# Changing a minibinder against an aphid phosphatase

The target is dual specificity protein phosphatase 22-B-like isoform X2, from Aphidini.

Target sequence: MDKVIPGLFIGSFRDSKDFAQLESNQITHIISILDAPKKIYQDKKYLCIEAIDSPEQNLIQYFQTCNDFIHKARLKNQNVLIHCLAGMSRSVTIAAAYIMSATTIKLKHVLRLLKACRSISSPNEGFNKQLQYYECNYLLEVGVHHRKKEQD

Starting binder: NKTDKDEENLILIQYLKEAVKKGMEEGLSKDEIEQFKMAVKSLADLIGKDLAEKILKGNMSEETYKELQKKLDEIQEEIESQ

Backbone model:
């Protein structure tokens, strides 16, 4: 698994089952994005998302829920793993949405950061379109939501 | 306890560290320089006014990158030790 920012990791399904990596990276929270996701380790907090790696798959509906799960953990110095099957598309898309929501870094540069940290990072074309839509319609034009988080 | 601003600053620090690495190895494109300067401006109070102004005026020398990298490590350690 690869660390992309402090408290946030991206990995494969193999990484999510690897107890040694989970412990060495102090993973306490797992977002599992699979066809049939299930909780593996009972002592860890899971967010299970049923989704496939297809351009037609709607991931944007999960961005806010995932953002809240990640951000709450990071505020408490707890570490989050986001994984899918290969750690290439679904998990990278969810991480990109969070980083854009938590900062003013533009999508293009968020994806460059994720690619630098995990070289196989490659959201499918549908997920790239959903990230662009999220940037233009939820972050730039609906800044009221973003500003409310910053006031406290 | 960390604040929302501390979490944002840690992400900006990680972004700048990766951008410094790329800048020293192969240089930054015009759009990458623009995003780099925006992140530096957001961290100006933490990295110091003189360093921030130097970067915002376009100084992207190896010496400036190394100075920034050292400062980013210091700030990250301070935030994470709270």
């Amino acid at each position: 698994m690869d660390k992309v920012i402090p408290g946030l990791f991206i990995g494969s399904f193999r990484d999510s089952k690897d107890f040694a990596q989970l412990e060495s990276n102090q993973i306490t929270h797992i977002i599992s994005i699979l066809d049939a996701p299930k909780k593996i380790y009972q002592d860890k907090k899971y967010l299970c998302i049923e989704a496939i790696d297809s351009p037609e798959q709607n991931l944007i509906q999960y961005f806010q829920t995932c953002n809240d799960f990640i951000h709450k953990a990071r505020l408490k110095n707890q570490n989050v793993l986001i994984h899918c099957l290969a750690g290439m598309s679904r998990s990278v898309t969810i991480a990109a949405a969070y980083i854009m929501s938590a900062t003013t870094i533009k999508l293009k540069h968020v994806l460059r950061l994720l690619k630098a940290c995990r070289s196989i990072s490659s959201p499918n074309e549908g997920f790239n379109k959903q990230l662009q839509y999220y940037e233009c319609n939820y972050l730039l034009e609906v800044g009221v939501h973003h500003r409310k988080k910053e006031q406290d | 306890n960390k604040t929302d601003k501390d979490e944002e600053n840690l992400i900006l620090i990680q972004y700048l560290k990766e951008a410094v690495k790329k800048g020293m190895e192969e240089g930054l494109s015009k759009d990458e320089i623009e995003q780099f300067k925006m992140a530096v401006k957001s961290l100006a109070d933490l990295i110091g006014k003189d360093l921030a102004e130097k970067i915002l005026k376009g100084n992207m020398s190896e010496e400036t990158y190394k100075e920034l990298q050292k400062k980013l490590d210091e700030i990250q350690e301070e935030i994470e030790s709270q």

Every structure and binding outcome here is a computed prediction, with nothing measured.

## Y15→N

Does Y15→N help, hurt or leave binding alone?

Result: It hurts predicted binding badly. Y15, on the binder's first helix, rests against the target's I105, and with asparagine there the complex cannot be modelled reliably. A short polar side chain probably cannot cover that hydrophobic surface as the ring does. The starting design remains the incumbent, the best so far.

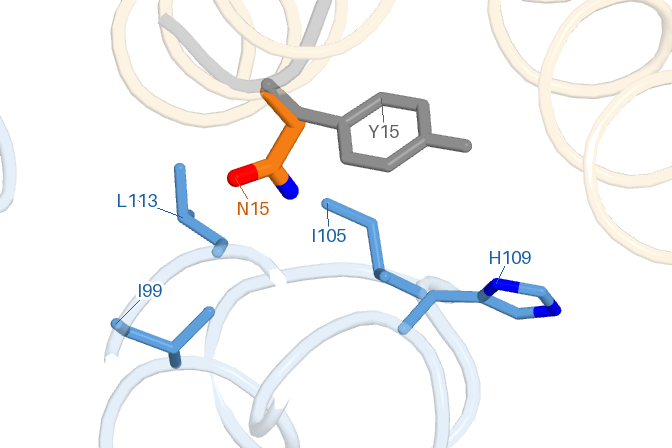
Y15→N on the earlier pose near target I99, I105, H109 and L113, with the old side chain gray, the new one orange and target residues blue. In every panel, a dashed line is a polar contact in that particular model; only those that persist from model to model count as bonds in the text.

## D31→N

Does D31→N push affinity up or down?

Result: Far down, in the prediction. D31, on the binder's second helix, forms salt bridges with target K108 and R112 and touches H109. Asparagine is similar in shape but uncharged, and the mutant finds no dependable placement. This basic patch seems to want an acid, so D31 stays.

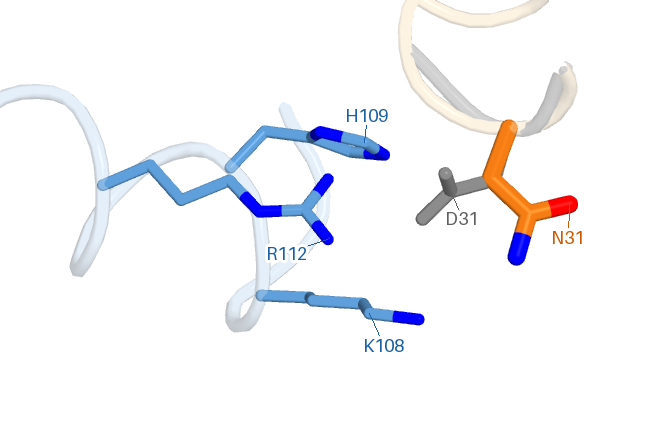
D31→N on the earlier pose, with target K108, H109 and R112.

## E7→S, E32→Q and Q35→W

What do these changes together do to the interaction?

Result: They are predicted to loosen it greatly. In the incumbent, E7 lies against target H71, R74 and L75, pairing its charge with R74, while E32 pairs with target R112. Binder Q35 touches target I105 and H109 and hydrogen-bonds to the K106 backbone. The mutant drops both acids, adds bulk and has no trustworthy pose. Blame cannot be divided, and none of the changes is kept.

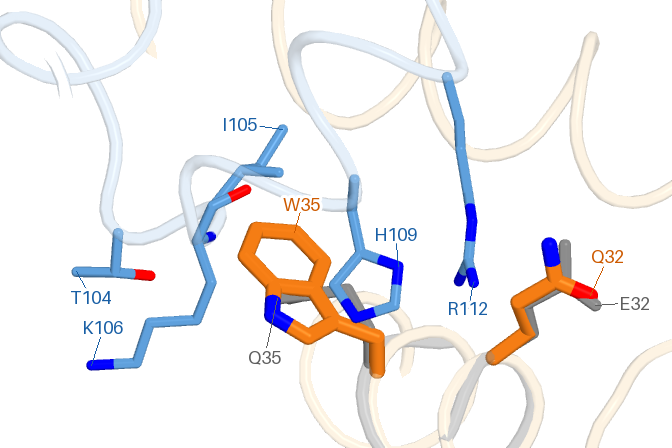
Q35→W and E32→Q on the earlier pose, with target T104, I105, K106, H109 and R112.

## Q14→M, M38→K and K57→S

Does this trio affect binding?

Result: It seems to: predicted binding improves. On the first helix, Q14 touched target I5, whereas methionine meets P6. On the second, M38 had no steady partner, and lysine brings a positive charge near target K106, normally a drawback. Position 57, on the third helix, makes no lasting contact either way. These contacts do not clearly explain the gain or single out a change. All three enter the new incumbent.

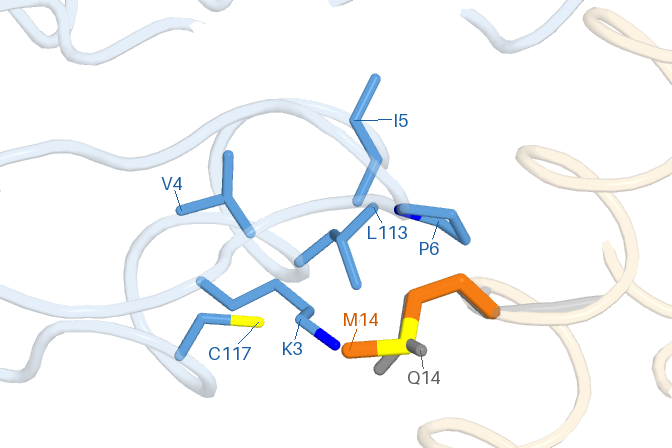
Q14→M with target K3, V4, I5, P6, L113 and C117.

## Y15→H, S29→T and E32→P

Is this combination helpful, harmful or neutral?

Result: Very harmful to predicted binding, leaving no credible pose. Binder Y15 had covered target I105, loop residue S29 had grazed target R112, and E32 had formed a salt bridge with that arginine. Histidine is smaller and more polar than tyrosine, while proline removes a charge and may disturb the second helix. Any of these could matter, and the incumbent stands.

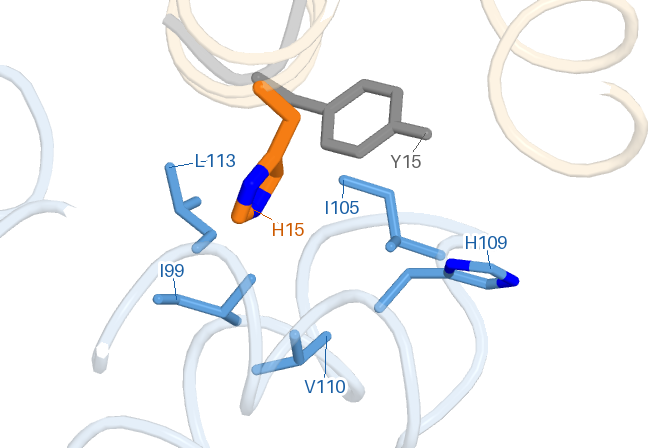
Y15→H on the earlier pose, with target I99, I105, H109, V110 and L113.

## E32→D

Which way does E32→D move affinity?

Result: Neither way, the prediction suggests. The shorter acid no longer packs against target R112 but keeps the salt bridge. Elsewhere, binder E18 reaches target A116 and binder D31 gains a hydrogen bond to H109. Charge may matter more than length here. With no clear gain, E32 stays.

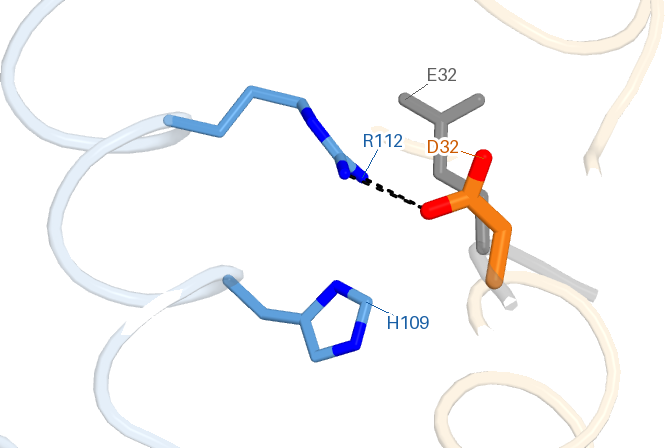
E32→D with target H109 and R112.

## E8→W

What happens to the interaction with E8→W?

Result: It loosens sharply in the model. Glutamate and tryptophan both touch target T103 from the first helix, so the contacts do not explain the drop. The bulky ring may simply be a poor fit beside this polar loop residue. E8 is retained.

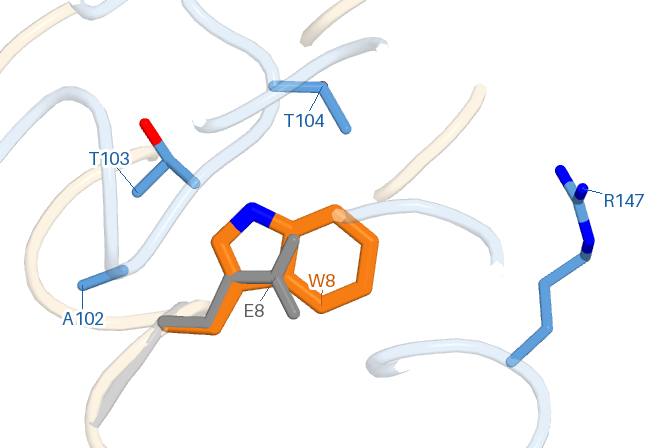
E8→W with target A102, T103, T104 and R147.

## M14→L

Does M14→L make a difference?

Result: It appears to: predicted binding weakens. Methionine touches target P6, and leucine touches both P6 and I5, yet the added hydrophobic contact brings no benefit. Perhaps branching so near the backbone fits poorly, but the contacts leave that open. The incumbent keeps M14.

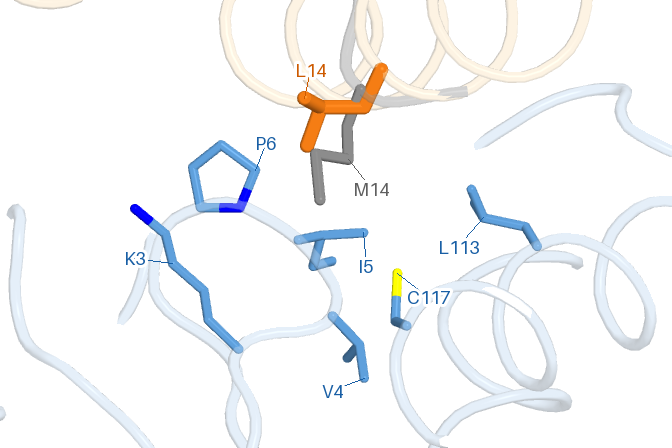
M14→L with target K3, V4, I5, P6, L113 and C117.

## K2→E

Does K2→E help, hurt or do little?

Result: It hurts predicted binding severely. K2, in the binder's opening loop, leans on target N77 and hydrogen-bonds to it, while glutamate holds no steady contact. Binder T3 now touches target L75, but E7 loses H71. Reversing the charge seems to unseat this end of the binder, and K2 stays.

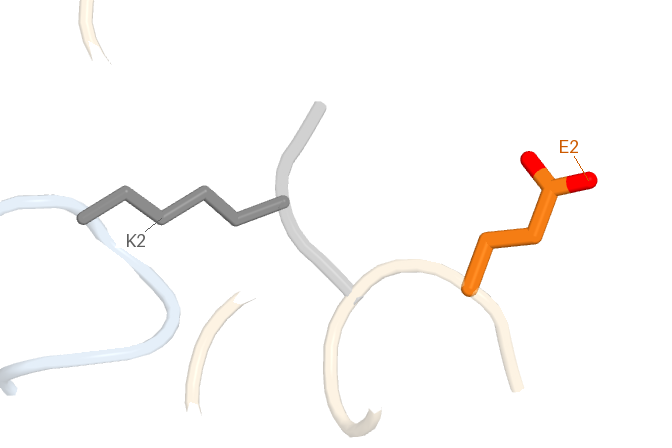
K2→E with the old binder laid onto the new pose and no target residue close enough to draw.

## D4→T, L10→A and E32→N

Do these changes raise or lower affinity?

Result: They lower it steeply, as modelled. Like D4, threonine hydrogen-bonds to target H71, but it stops packing against H71 and Q151 and bonds to D152. Alanine at binder position 10 still touches target P6 with a smaller side chain. N32 trades the salt bridge with target R112 for hydrogen bonds to H109 and R112, and binder E7 loses target L75. Weaker packing and lost charge are both plausible causes. The set is dropped.

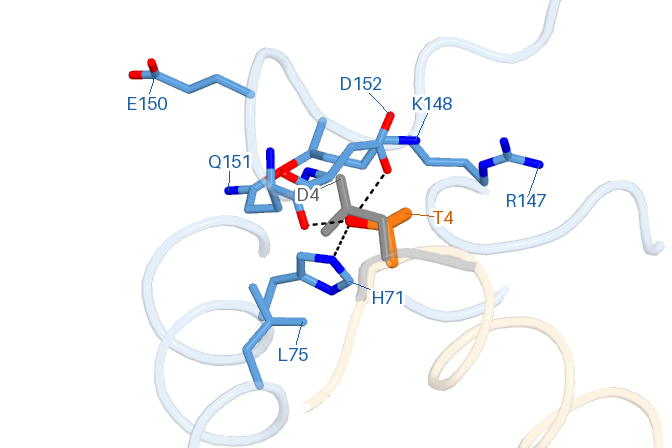
D4→T with target H71, L75, R147, K148, E150, Q151 and D152.

## K2→V, K5→L and Q35→A

What does this set do to the interaction?

Result: It is predicted to loosen it drastically, and the binder cannot be placed with confidence. Binder K5 had no steady partner, but K2 bonded to target N77, and Q35 bonded to the target's K106 backbone while touching I105 and H109. Valine and alanine side chains cannot make those hydrogen bonds, though no single change is isolated. The incumbent holds.

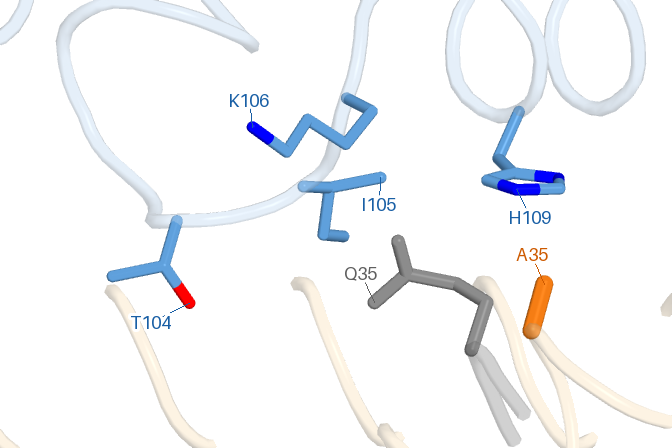
Q35→A with target T104, I105, K106 and H109.

## E7→L

Does E7→L affect how the binder holds the target?

Result: It seems to: predicted binding improves. Leucine keeps glutamate's contacts with target H71, R74 and L75. The salt bridge to R74 goes, and the binder's backbone hydrogen-bonds to that arginine instead. Binder K2 also stops packing against target N77. The histidine ring, arginine stem and leucine may offer a surface better served by hydrophobic cover than by charge. L7 joins the incumbent.

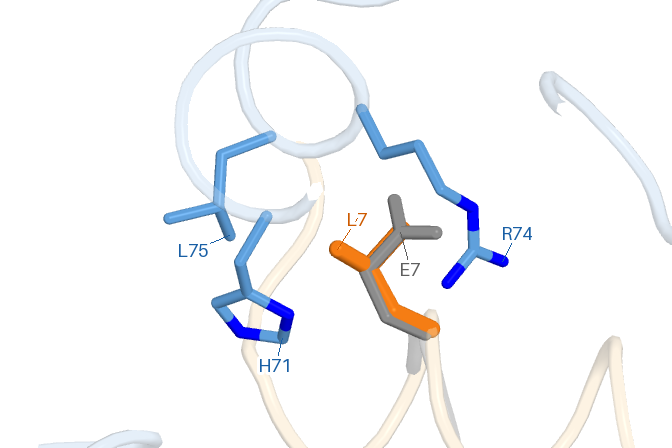
E7→L with target H71, R74 and L75.

## S42→E

Is S42→E a help, a hindrance or neutral?

Result: A major hindrance to predicted binding. Neither residue at this second-helix position steadily touches the target, yet the pose shifts. Binder L7 loses its backbone bond to target R74, L12 loses T103, and D31 loses its salt bridge with R112. The effect looks indirect, and its origin is unclear. S42 stays.

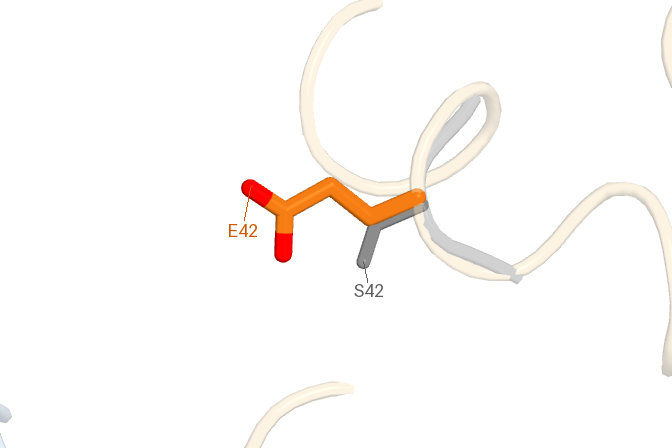
S42→E with the old binder laid onto the new pose and no target residue near enough to draw.

## M14→E

Does M14→E send affinity up or down?

Result: Up, by prediction. In the current incumbent, methionine only skims target K3, V4, I5, P6, L113 and C117, while glutamate settles against P6. Binder D31 also exchanges its salt bridge with target R112 for a hydrogen bond to H109. The contacts give no clear cause, but position 14 apparently need not be hydrophobic. E14 is carried forward.

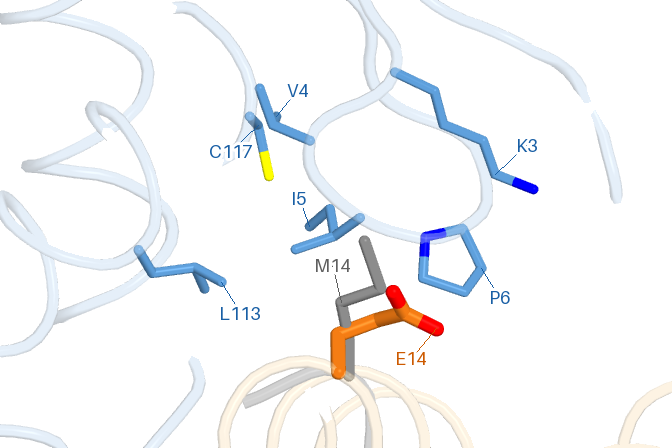
M14→E with target K3, V4, I5, P6, L113 and C117.

## E18→H

What does E18→H do to the interaction?

Result: Nothing notable; the predicted interaction holds. From the first helix, E18 touches target L113 and A116, while histidine touches L113 and C117. Binder D31 loses its hydrogen bond to target H109. Keeping contact with L113 may be enough here, whatever the charge. The incumbent retains E18.

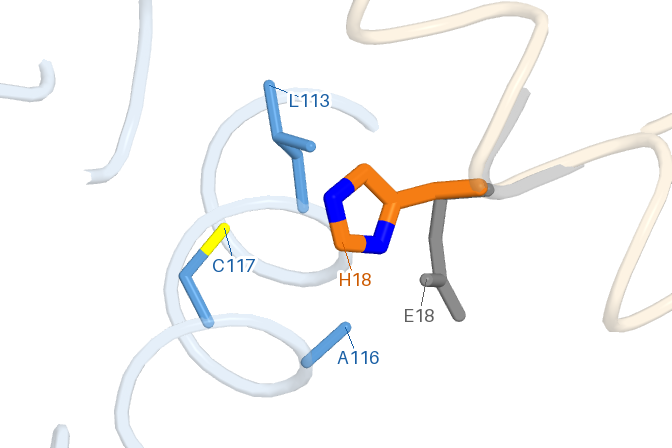
E18→H with target L113, A116 and C117.

## D31→N in the updated binder

Does D31→N affect binding in this background?

Result: It seems to: predicted binding weakens, though less drastically than before. Asparagine keeps the hydrogen bond to target H109 but loses the salt bridge with K108. Binder E32 stops packing against target R112, and binder K22 sits near that like charge. Both tests suggest that the negative charge matters, so D31 stays.

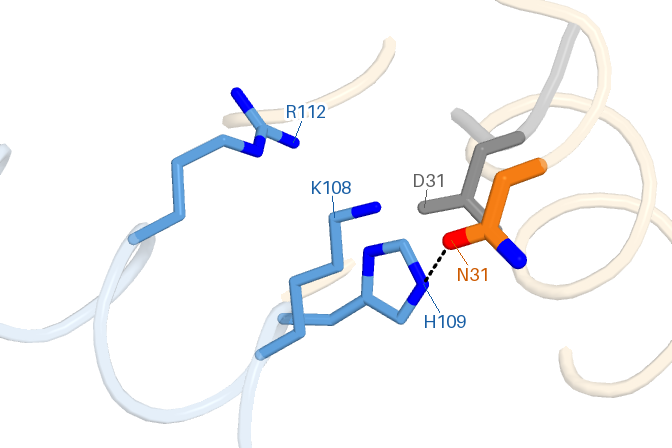
D31→N with target K108, H109 and R112.

## Q35→L

Does Q35→L help, hurt or change nothing?

Result: It hurts predicted binding greatly. Leucine still touches target H109 but loses I105 and cannot replace glutamine's hydrogen bond to the K106 backbone. Binder L7 and D31 lose their hydrogen bonds to target R74 and H109, and binder K22 nears the like-charged R112. Glutamine's amide may help hold the whole binder in register. Q35 is kept.

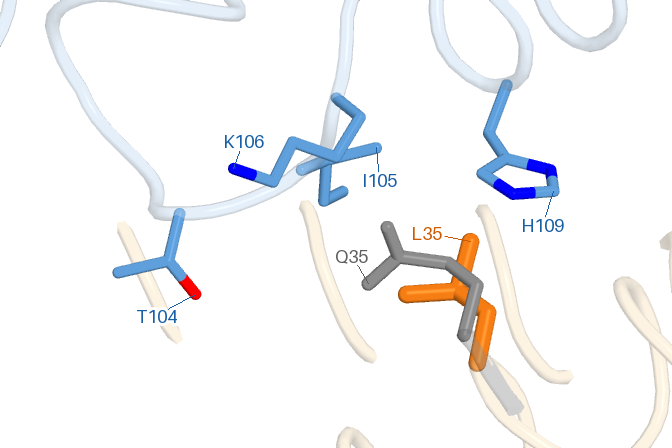
Q35→L with target T104, I105, K106 and H109.

## The final design

The best design overall is the M14→E mutant, which differs from the start by E7→L, Q14→E, M38→K and K57→S. It is predicted to bind far better than the starting binder, with a confidently modelled interface.

Final binder: NKTDKDLENLILIEYLKEAVKKGMEEGLSKDEIEQFKKAVKSLADLIGKDLAEKILSGNMSEETYKELQKKLDEIQEEIESQ

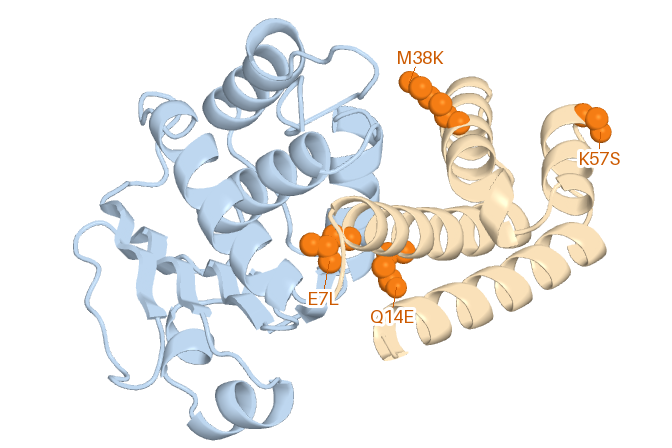
The final complex, with the target pale blue, the binder pale orange and side chains that differ from the start as orange spheres.

## What this target wants

Along the binder's first helix, the predictions favor leucine at 7 against target H71, R74 and L75, and tyrosine at 15 over I105. Glutamate does best of the residues tried at 14, beside target P6, and position 18 accepts glutamate or histidine against L113. Binder L10, I11 and L12 complete this hydrophobic face and D4 bonds to target H71, though none was tested alone. Just before the helix, lysine is favored at 2, bonding to target N77.

On the second helix, the predictions favor acids facing the target's basic patch: aspartate at 31 for K108 and H109, and either glutamate or aspartate at 32 for R112. Glutamine suits 35, where it can both touch target I105 and bond to the K106 backbone.

They argue against neutralizing D31 and against glutamate at 2, tryptophan at 8, leucine at 14 or 35, and asparagine at 15. Glutamate at 42 is also disfavored, a reminder that a residue with no steady target contact can still alter the modelled pose.